# A nanobody against UTP--glucose-1-phosphate uridylyltransferase

The target was UTP--glucose-1-phosphate uridylyltransferase from Pentapetalae, an enzyme that makes UDP-glucose. The sequence used may represent a single domain.

Target sequence: MINLGSEFEKISDFLSRFRSIPSIIELDSLTVRGDVWFGENITLKGRVSIAAKPGMKLEIPDGVVIENKDISEAVDM

Starting nanobody: QVQLQESGGGLVQAGGSLRLSCTTSGLTLNNYALSWFRQAPGEEREFVGAILWLFGSIDYADSVKGRFTISRDNAKNTFYLQMNSLKTEDTAVYYCAAGDWSRGLKEEDFDYWGQGTQVTVSS

A model of the two together, with the target as the first chain:
Amino acid sequence: MINLGSEFEKISDFLSRFRSIPSIIELDSLTVRGDVWFGENITLKGRVSIAAKPGMKLEIPDGVVIENKDISEAVDM
Amino acid sequence: QVQLQESGGGLVQAGGSLRLSCTTSGLTLNNYALSWFRQAPGEEREFVGAILWLFGSIDYADSVKGRFTISRDNAKNTFYLQMNSLKTEDTAVYYCAAGDWSRGLKEEDFDYWGQGTQVTVSS
Repeated sequence: MINLGSEFEKISDFLSRFRSIPSIIELDSLTVRGDVWFGENITLKGRVSIAAKPGMKLEIPDGVVIENKDISEAVDM
Repeated sequence: QVQLQESGGGLVQAGGSLRLSCTTSGLTLNNYALSWFRQAPGEEREFVGAILWLFGSIDYADSVKGRFTISRDNAKNTFYLQMNSLKTEDTAVYYCAAGDWSRGLKEEDFDYWGQGTQVTVSS
């Protein structure tokens, strides 16, 4: 199950925020809210929730693996 | 093998509505964009709109924005084009197409095409 916010509604907005297709082979659910920008070679596993704070940009670094986590700041990774 | 099958075309008066369907088979859609294109006689094929199947992001051509809506039914491997407020200039053969969106969304990036369905809008 994948649930993206309005920042991803258009394909052009989606493509600007996803540098490459993340690995989702082991992903059960993904929820994204707010202005989140994904780097290259991202891996998402299990239940993942990523929420940028209102008015803020949250960048997910290249090569990050996120598994069963709720992320709102870089320190949560 | 891979098949895309359009349906729902026909004759309709200007201002009217039609709903096109495109059913896919033989393809795992996770990495695919599904798109509608149209071609009127003597013209080049024109992009109408597309959806990223897994992620649900949707784009429309400016000429149809606000009048046409793309939706999907995951269980049926089917996506739809709801066409409202139809104009005579919407008259065309409508094609559905599938392509790996990581390569691009230009016409040449779409590997699989349906046979097309005729939409005729009379004044």

The site lay near the target's N-terminus, taking in strand residues I2 and L4, helical residues I11, F14 and L15, and loop residues F8 to K10 and I21 to I24. Numbering runs sequentially along each chain rather than by an antibody scheme.

Every structure described here, and every gain, loss or absence of change, was a computational estimate rather than a measurement. Each design was made from the best so far, called the reference, and compared with it. Substitutions were always in the binder.

## CDR2 and the target's N-terminal segment

The first design carried F55->L, replacing a ring that lay against target I2, L4 and F14. Engagement with the target was predicted to be severely impaired. No reliable binding arrangement emerged, suggesting that leucine, although hydrophobic, could not span these side chains as the broader ring had.

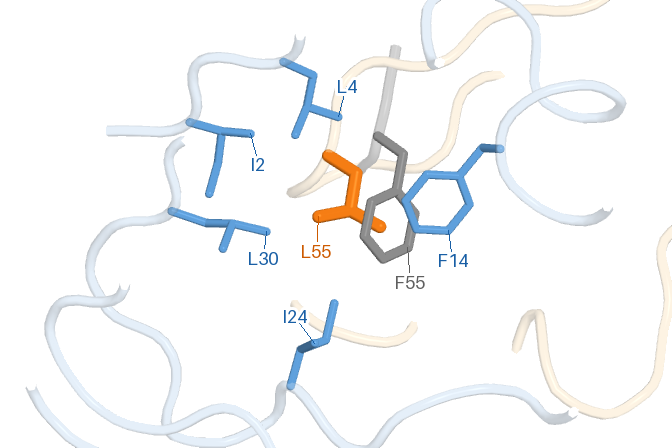
F55->L beside target I2, L4, F14, I24 and L30, with the old side chain gray, the new one orange and target residues blue. Dashes in these pictures mark polar contacts in a single prediction; the text goes by what most predictions agree on, which may be fewer bonds.

I51->Q + I58->N + D59->Y came next. I51 had grazed target I11, I58 had made a backbone-to-backbone hydrogen bond with E9, and D59 had both rested on I11 and hydrogen-bonded to its backbone. The variant was computed to bind far less strongly than the reference. Its placement was uncertain, and no single substitution could be blamed.

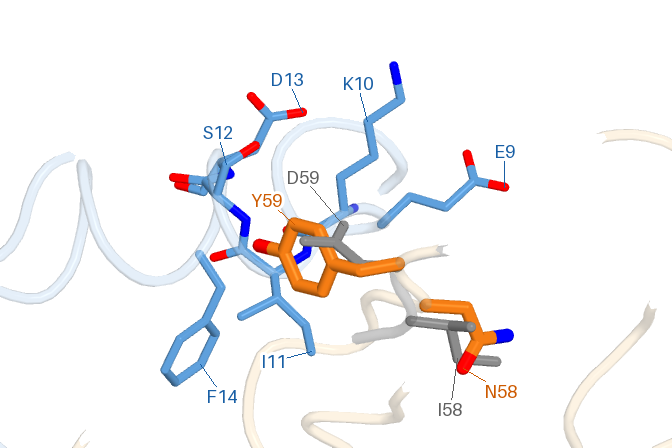
D59->Y and I58->N near target E9 to F14, overlaid on the reference pose.

## CDR3 and its CDR2 neighbours at the helix

L105->F enlarged a CDR3 side chain that touched target I11. Carrying it, the binder was predicted to be about as strong as the reference. The ring reached L15 as well as I11, but the added contact brought no evident benefit, and leucine stayed.

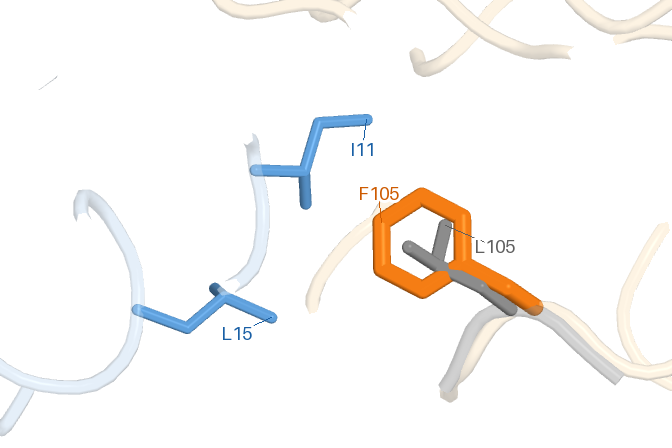
L105->F beside target I11 and L15.

S102->T added a methyl group to a residue resting on target I21. Engagement was expected to be essentially preserved. Threonine met the same isoleucine, so the position apparently accommodated either small hydroxyl side chain. The reference kept serine.

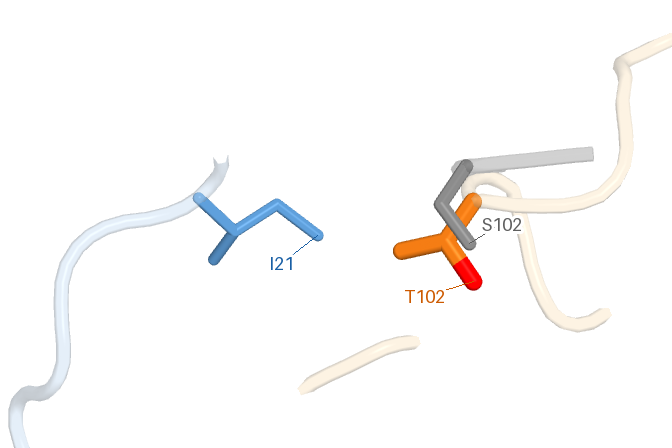
S102->T beside target I21.

L52->W + I58->H + D59->V altered the leucine lying against target I11 and F14, together with the residues bonded to the E9 and I11 backbone. Modelled binding was far weaker than for the reference, and no dependable complex was obtained. Crowding by tryptophan and loss of the aspartate were both plausible causes.

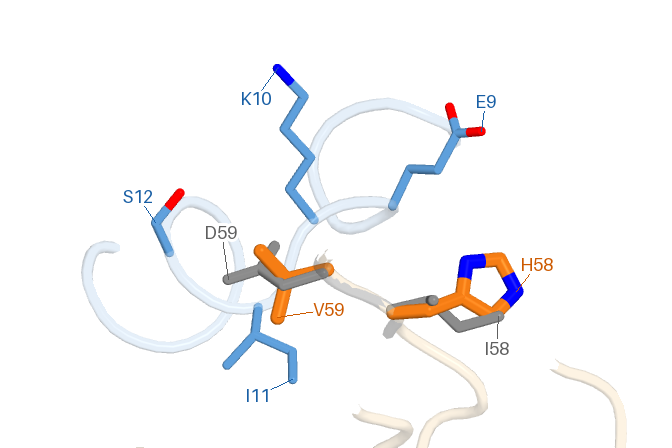
D59->V and I58->H near target E9 to S12, overlaid on the reference pose.

W101->F reduced the aromatic side chain that covered target F14, L15 and I21. With it, the nanobody was predicted to be a stronger binder, and this design became the reference. Phenylalanine kept all those partners, while binder F55 now also reached I21. The compact, wholly apolar ring may have let the two loops settle more closely around the hydrophobic surface.

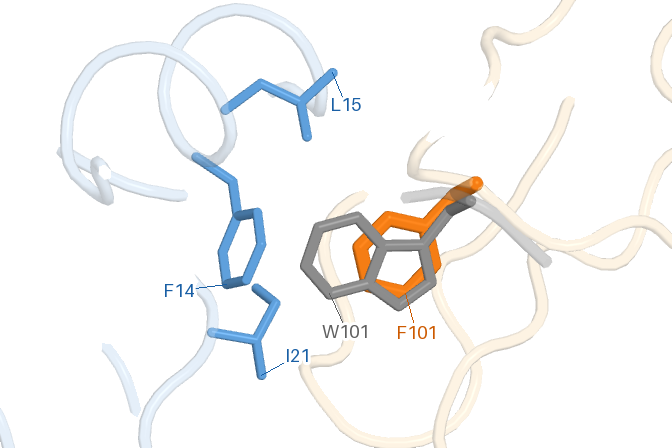
W101->F beside target F14, L15 and I21.

A33->I + I58->K + F101->W followed. A33 had no persistent target contact, I58 paired with the backbone of target E9, and F101 lay on F14, L15 and I21. Engagement was predicted to be impaired, so the reference stood.

I33 reached I11, K58 kept the backbone bond, and D59 gained contact with target K10. However, W101 missed L15, and F55 lost I21. The return of tryptophan probably contributed, given the preceding comparison, though the other substitutions could also have mattered.

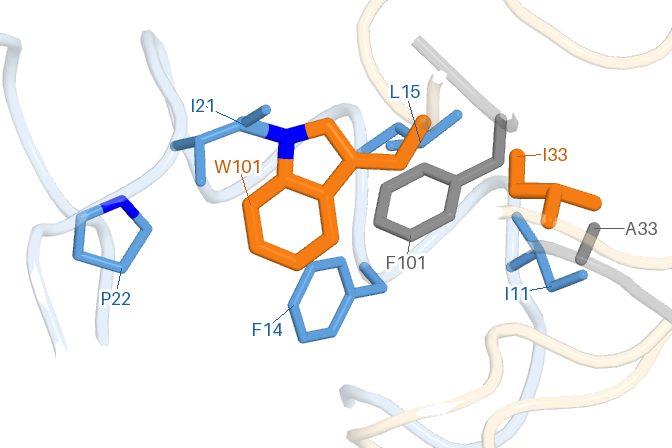
F101->W and A33->I near target I11, F14, L15, I21 and P22.

## CDR2 along target F8 to I11

S57->G removed a side chain from a residue that hydrogen-bonded to the backbone of target F8 and touched I11. The variant was computed to bind far less strongly than the reference. Glycine only skimmed F8 to I11, binder L54 lost target I24, and binder K65 no longer lay near the like-charged K10. The missing hydrogen bond and greater flexibility probably unsettled the loop.

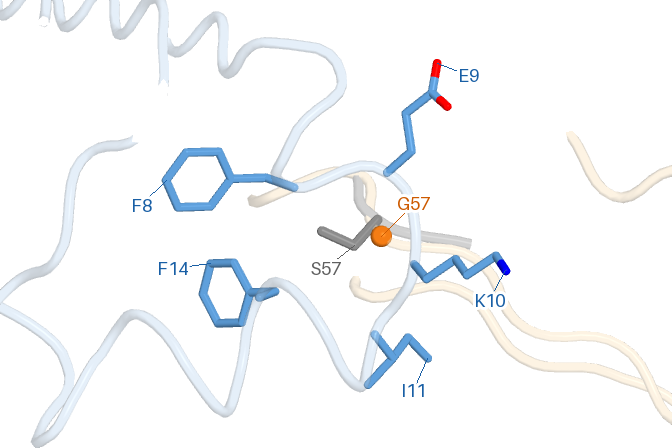
S57->G beside target F8 to I11 and F14.

D59->N neutralized the aspartate that met the side chain and backbone of target I11. Carrying this amide, the binder was predicted to be much weaker, and it could not be placed with confidence. Because shape was nearly conserved, the result pointed to the carboxylate, perhaps as a hydrogen-bond acceptor or as a negative charge near target K10.

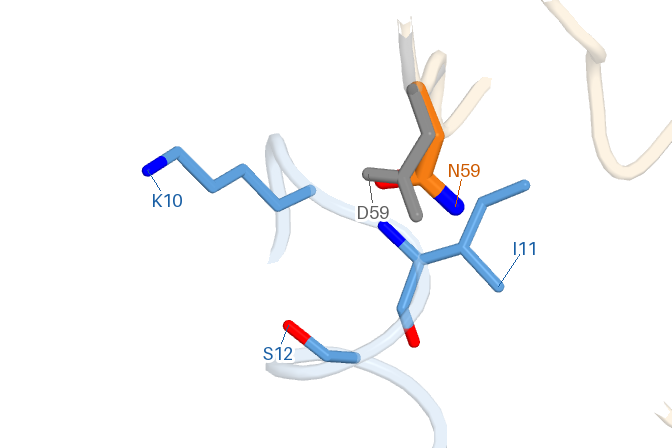
D59->N near target K10, I11 and S12, overlaid on the reference pose.

L52->W + S57->V + D59->V changed residues that all touched target I11, with L52 also meeting F14 and the other two bonding to the target backbone. Engagement was expected to be greatly impaired. No credible arrangement was found, consistent with the earlier losses at 57 and 59. Added hydrophobicity apparently could not replace their polar groups.

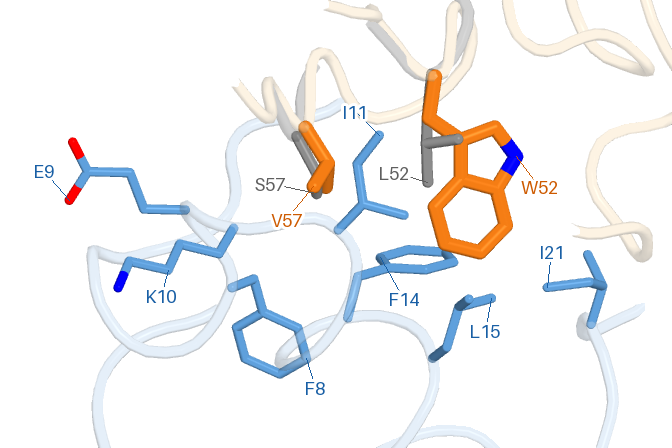
S57->V and L52->W near target F8 to I11, F14, L15 and I21, overlaid on the reference pose.

## The loop tips around target I21 to I24

L54->A shortened a CDR2 side chain that lay against target I2 and I24. The variant was predicted to bind more strongly and became the reference. Alanine only brushed those residues, but neighbouring F55 extended its contacts to target P22 and I24. Leucine may have been positioned in a way that kept the ring from seating fully.

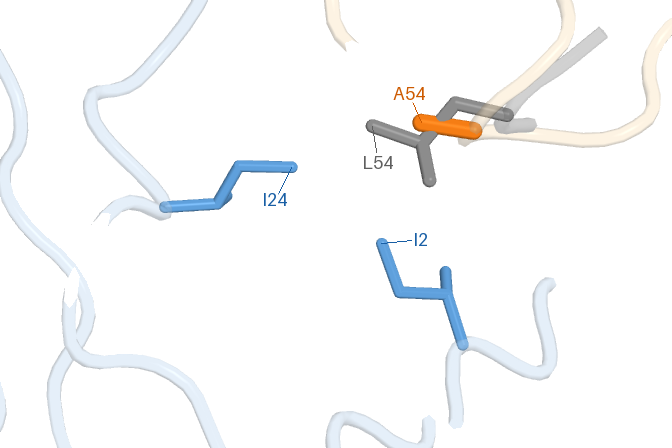
L54->A beside target I2 and I24.

F101->Y added a hydroxyl to the ring covering target F14, L15 and I21. With tyrosine, the nanobody was computed to be a far weaker binder. Only the I21 contact survived. Since the larger tryptophan had fitted here, the likely difficulty was a polar group at the ring's tip, facing a surface with little to hydrogen-bond to.

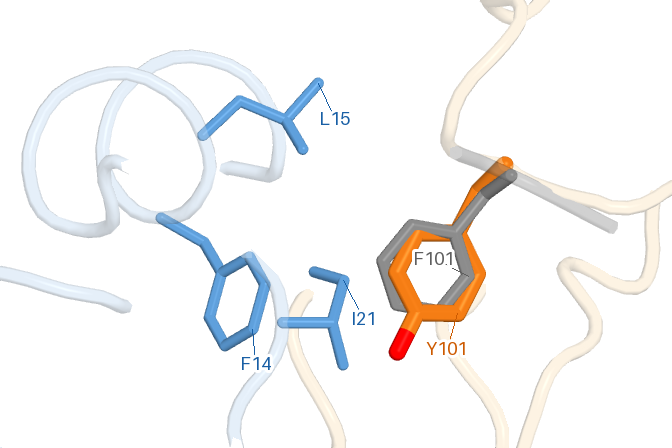
F101->Y beside target F14, L15 and I21.

N30->L + A54->G + S57->N involved CDR1 as well. N30 had by then come to rest on target I24, A54 lightly touched I2 and I24, and S57 bonded to F8 and touched I11. Engagement was predicted to be severely impaired.

L30 merely grazed I24, and G54 grazed I2. N57 kept the F8 bond but lay on F14 instead of I11, while F55 lost L4 and I58 lost its backbone bond to E9. CDR2 seemed to have shifted, for which any of the substitutions might have been responsible.

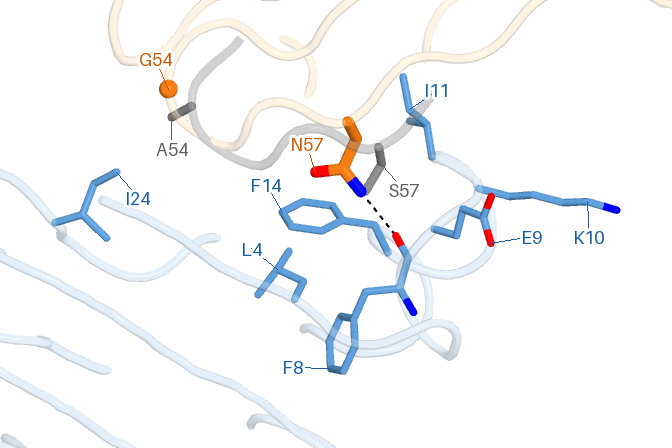
S57->N and A54->G near target L4, F8 to I11, F14 and I24.

L52->Y + A54->L + D59->S replaced the leucine on target I11 and F14, the alanine near I2 and I24, and the aspartate bonded to I11. Modelled binding was far weaker than for the reference, with no trustworthy placement. The design restored the less favoured leucine at 54 and again removed the carboxylate, so the effect of tyrosine itself remained unknown.

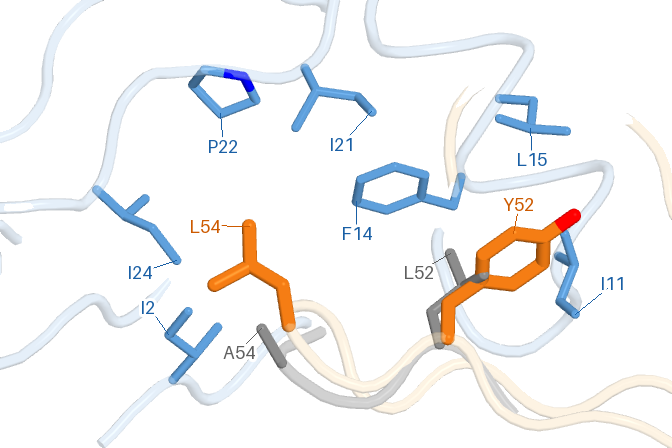
L52->Y and A54->L near target I2, I11, F14, L15, I21, P22 and I24, overlaid on the reference pose.

A54->Y + I58->T + S102->T changed the alanine skimming target I2 and I24, the isoleucine paired with the E9 backbone, and a serine now only lightly touching I21. Carrying these, the binder was predicted to be stronger, and it became the reference.

Y54 lay on I24, T102 sat against I21, and the T58 backbone bonded to both E9 and I11. Binder N30 gained contact with I21 and a hydrogen bond to the P22 backbone, while D59 lost its bond to I11. The gain could not be assigned to one substitution, although S102->T alone had been neutral in an earlier background. Tyrosine's accommodation also suggested that bulk alone had not been leucine's drawback at 54.

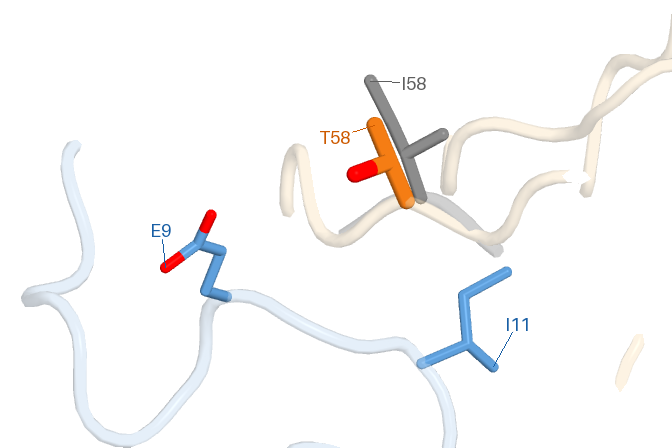
I58->T beside target E9 and I11.

## The CDR2 ring and the adjoining backbone

F55->L was tried in this new setting, where the ring contacted target I2, L4, F14, I21, P22 and I24. Engagement was again predicted to be severely impaired. No reliable complex formed in the model, implying that the changes elsewhere had not relieved the dependence on phenylalanine.

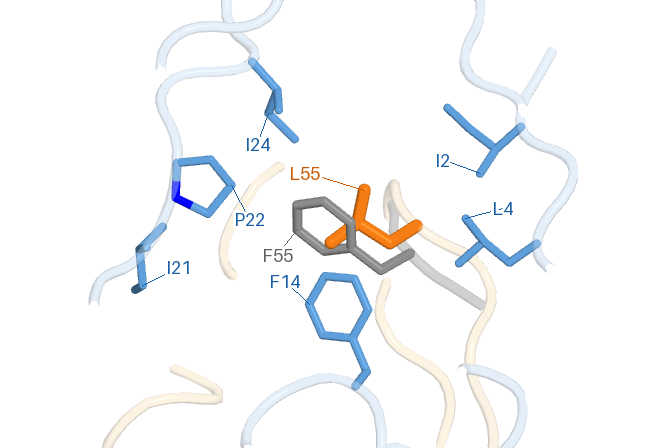
F55->L beside target I2, L4, F14, I21, P22 and I24.

T58->D put a negative charge on the residue whose backbone paired with target E9 and I11. The variant was computed to bind about as strongly as the reference, which kept threonine. Both backbone bonds persisted, as would be expected if this position acted mainly through its main chain.

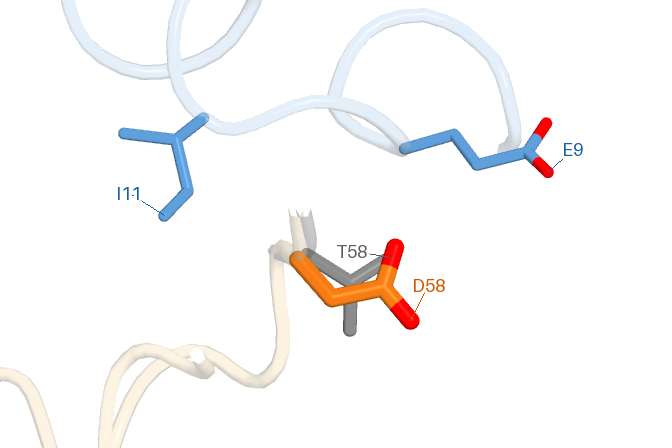
T58->D beside target E9 and I11.

F55->S placed a small polar residue where the ring had bridged target I2, L4, F14, I21, P22 and I24. With serine, the nanobody was predicted to be a far weaker binder. Its position on the target was unresolved, probably because serine offered that broad apolar surface almost no cover.

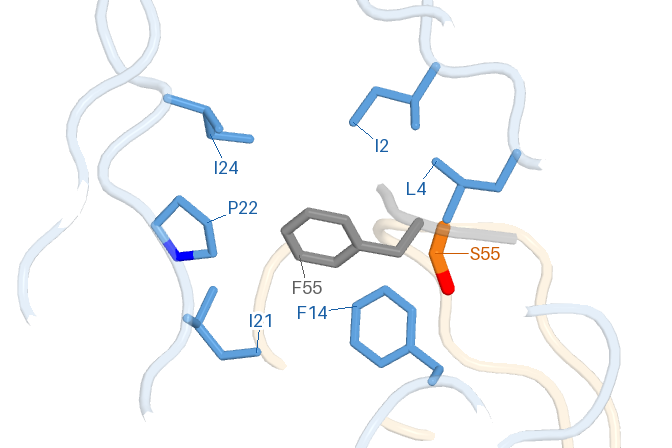
F55->S beside target I2, L4, F14, I21, P22 and I24.

N30->L + F55->V + S57->K replaced the same ring, the serine bonded to target F8, and the asparagine that touched I21 and I24 and bonded to P22. Engagement was expected to be greatly impaired, and no convincing arrangement emerged. Judging by the single substitutions at 55, loss of the ring might have sufficed, leaving the other effects undetermined.

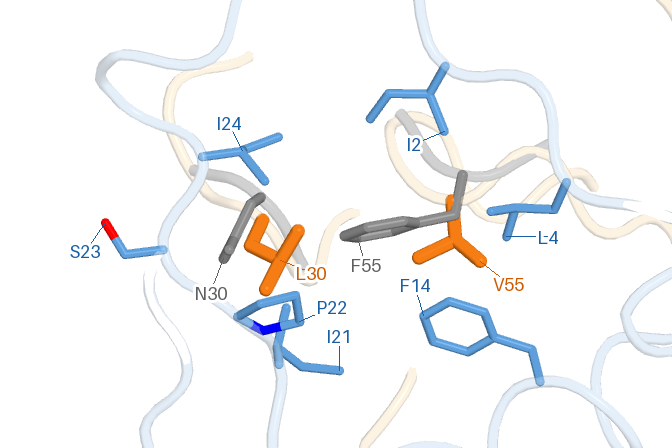
F55->V and N30->L near target I2, L4, F14 and I21 to I24, overlaid on the reference pose.

## The interface as a whole

The best design differed from the start by L54->Y + I58->T + W101->F + S102->T. It was predicted to bind far more strongly than the starting nanobody, with a confidently modelled interface.

Final nanobody: QVQLQESGGGLVQAGGSLRLSCTTSGLTLNNYALSWFRQAPGEEREFVGAILWYFGSTDYADSVKGRFTISRDNAKNTFYLQMNSLKTEDTAVYYCAAGDFTRGLKEEDFDYWGQGTQVTVSS

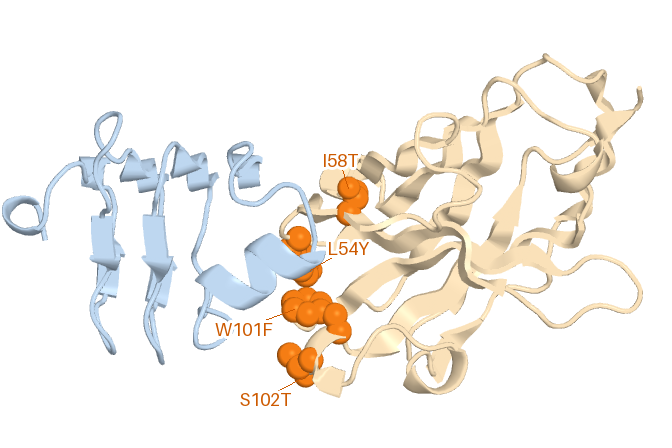
The final complex, with the target pale blue, the binder pale orange and side chains that differ from the start as orange spheres.

The predictions favoured two phenylalanines on the target's hydrophobic surface: binder F55 reaching from I2 and L4 across F14 to I21, P22 and I24, and binder F101 on F14, L15 and I21. Along the target's F8 to I11 segment, they favoured a small hydrogen-bonding serine at 57, backbone pairing at 58 and aspartate at 59, which stayed against I11 even after its hydrogen bond disappeared. Binder L52 and N30 also contacted the target, but were only replaced in combinations, so the case for keeping them was less direct.

There was more latitude elsewhere in the binder, with threonine or aspartate at 58, serine or threonine at 102, and leucine or phenylalanine at 105. At 54, alanine was preferred to leucine, and tyrosine served in the best combination. The changes to avoid, according to the predictions, were a smaller, non-aromatic residue at 55, a hydroxyl on the ring at 101, glycine at 57 and loss of the carboxylate at 59.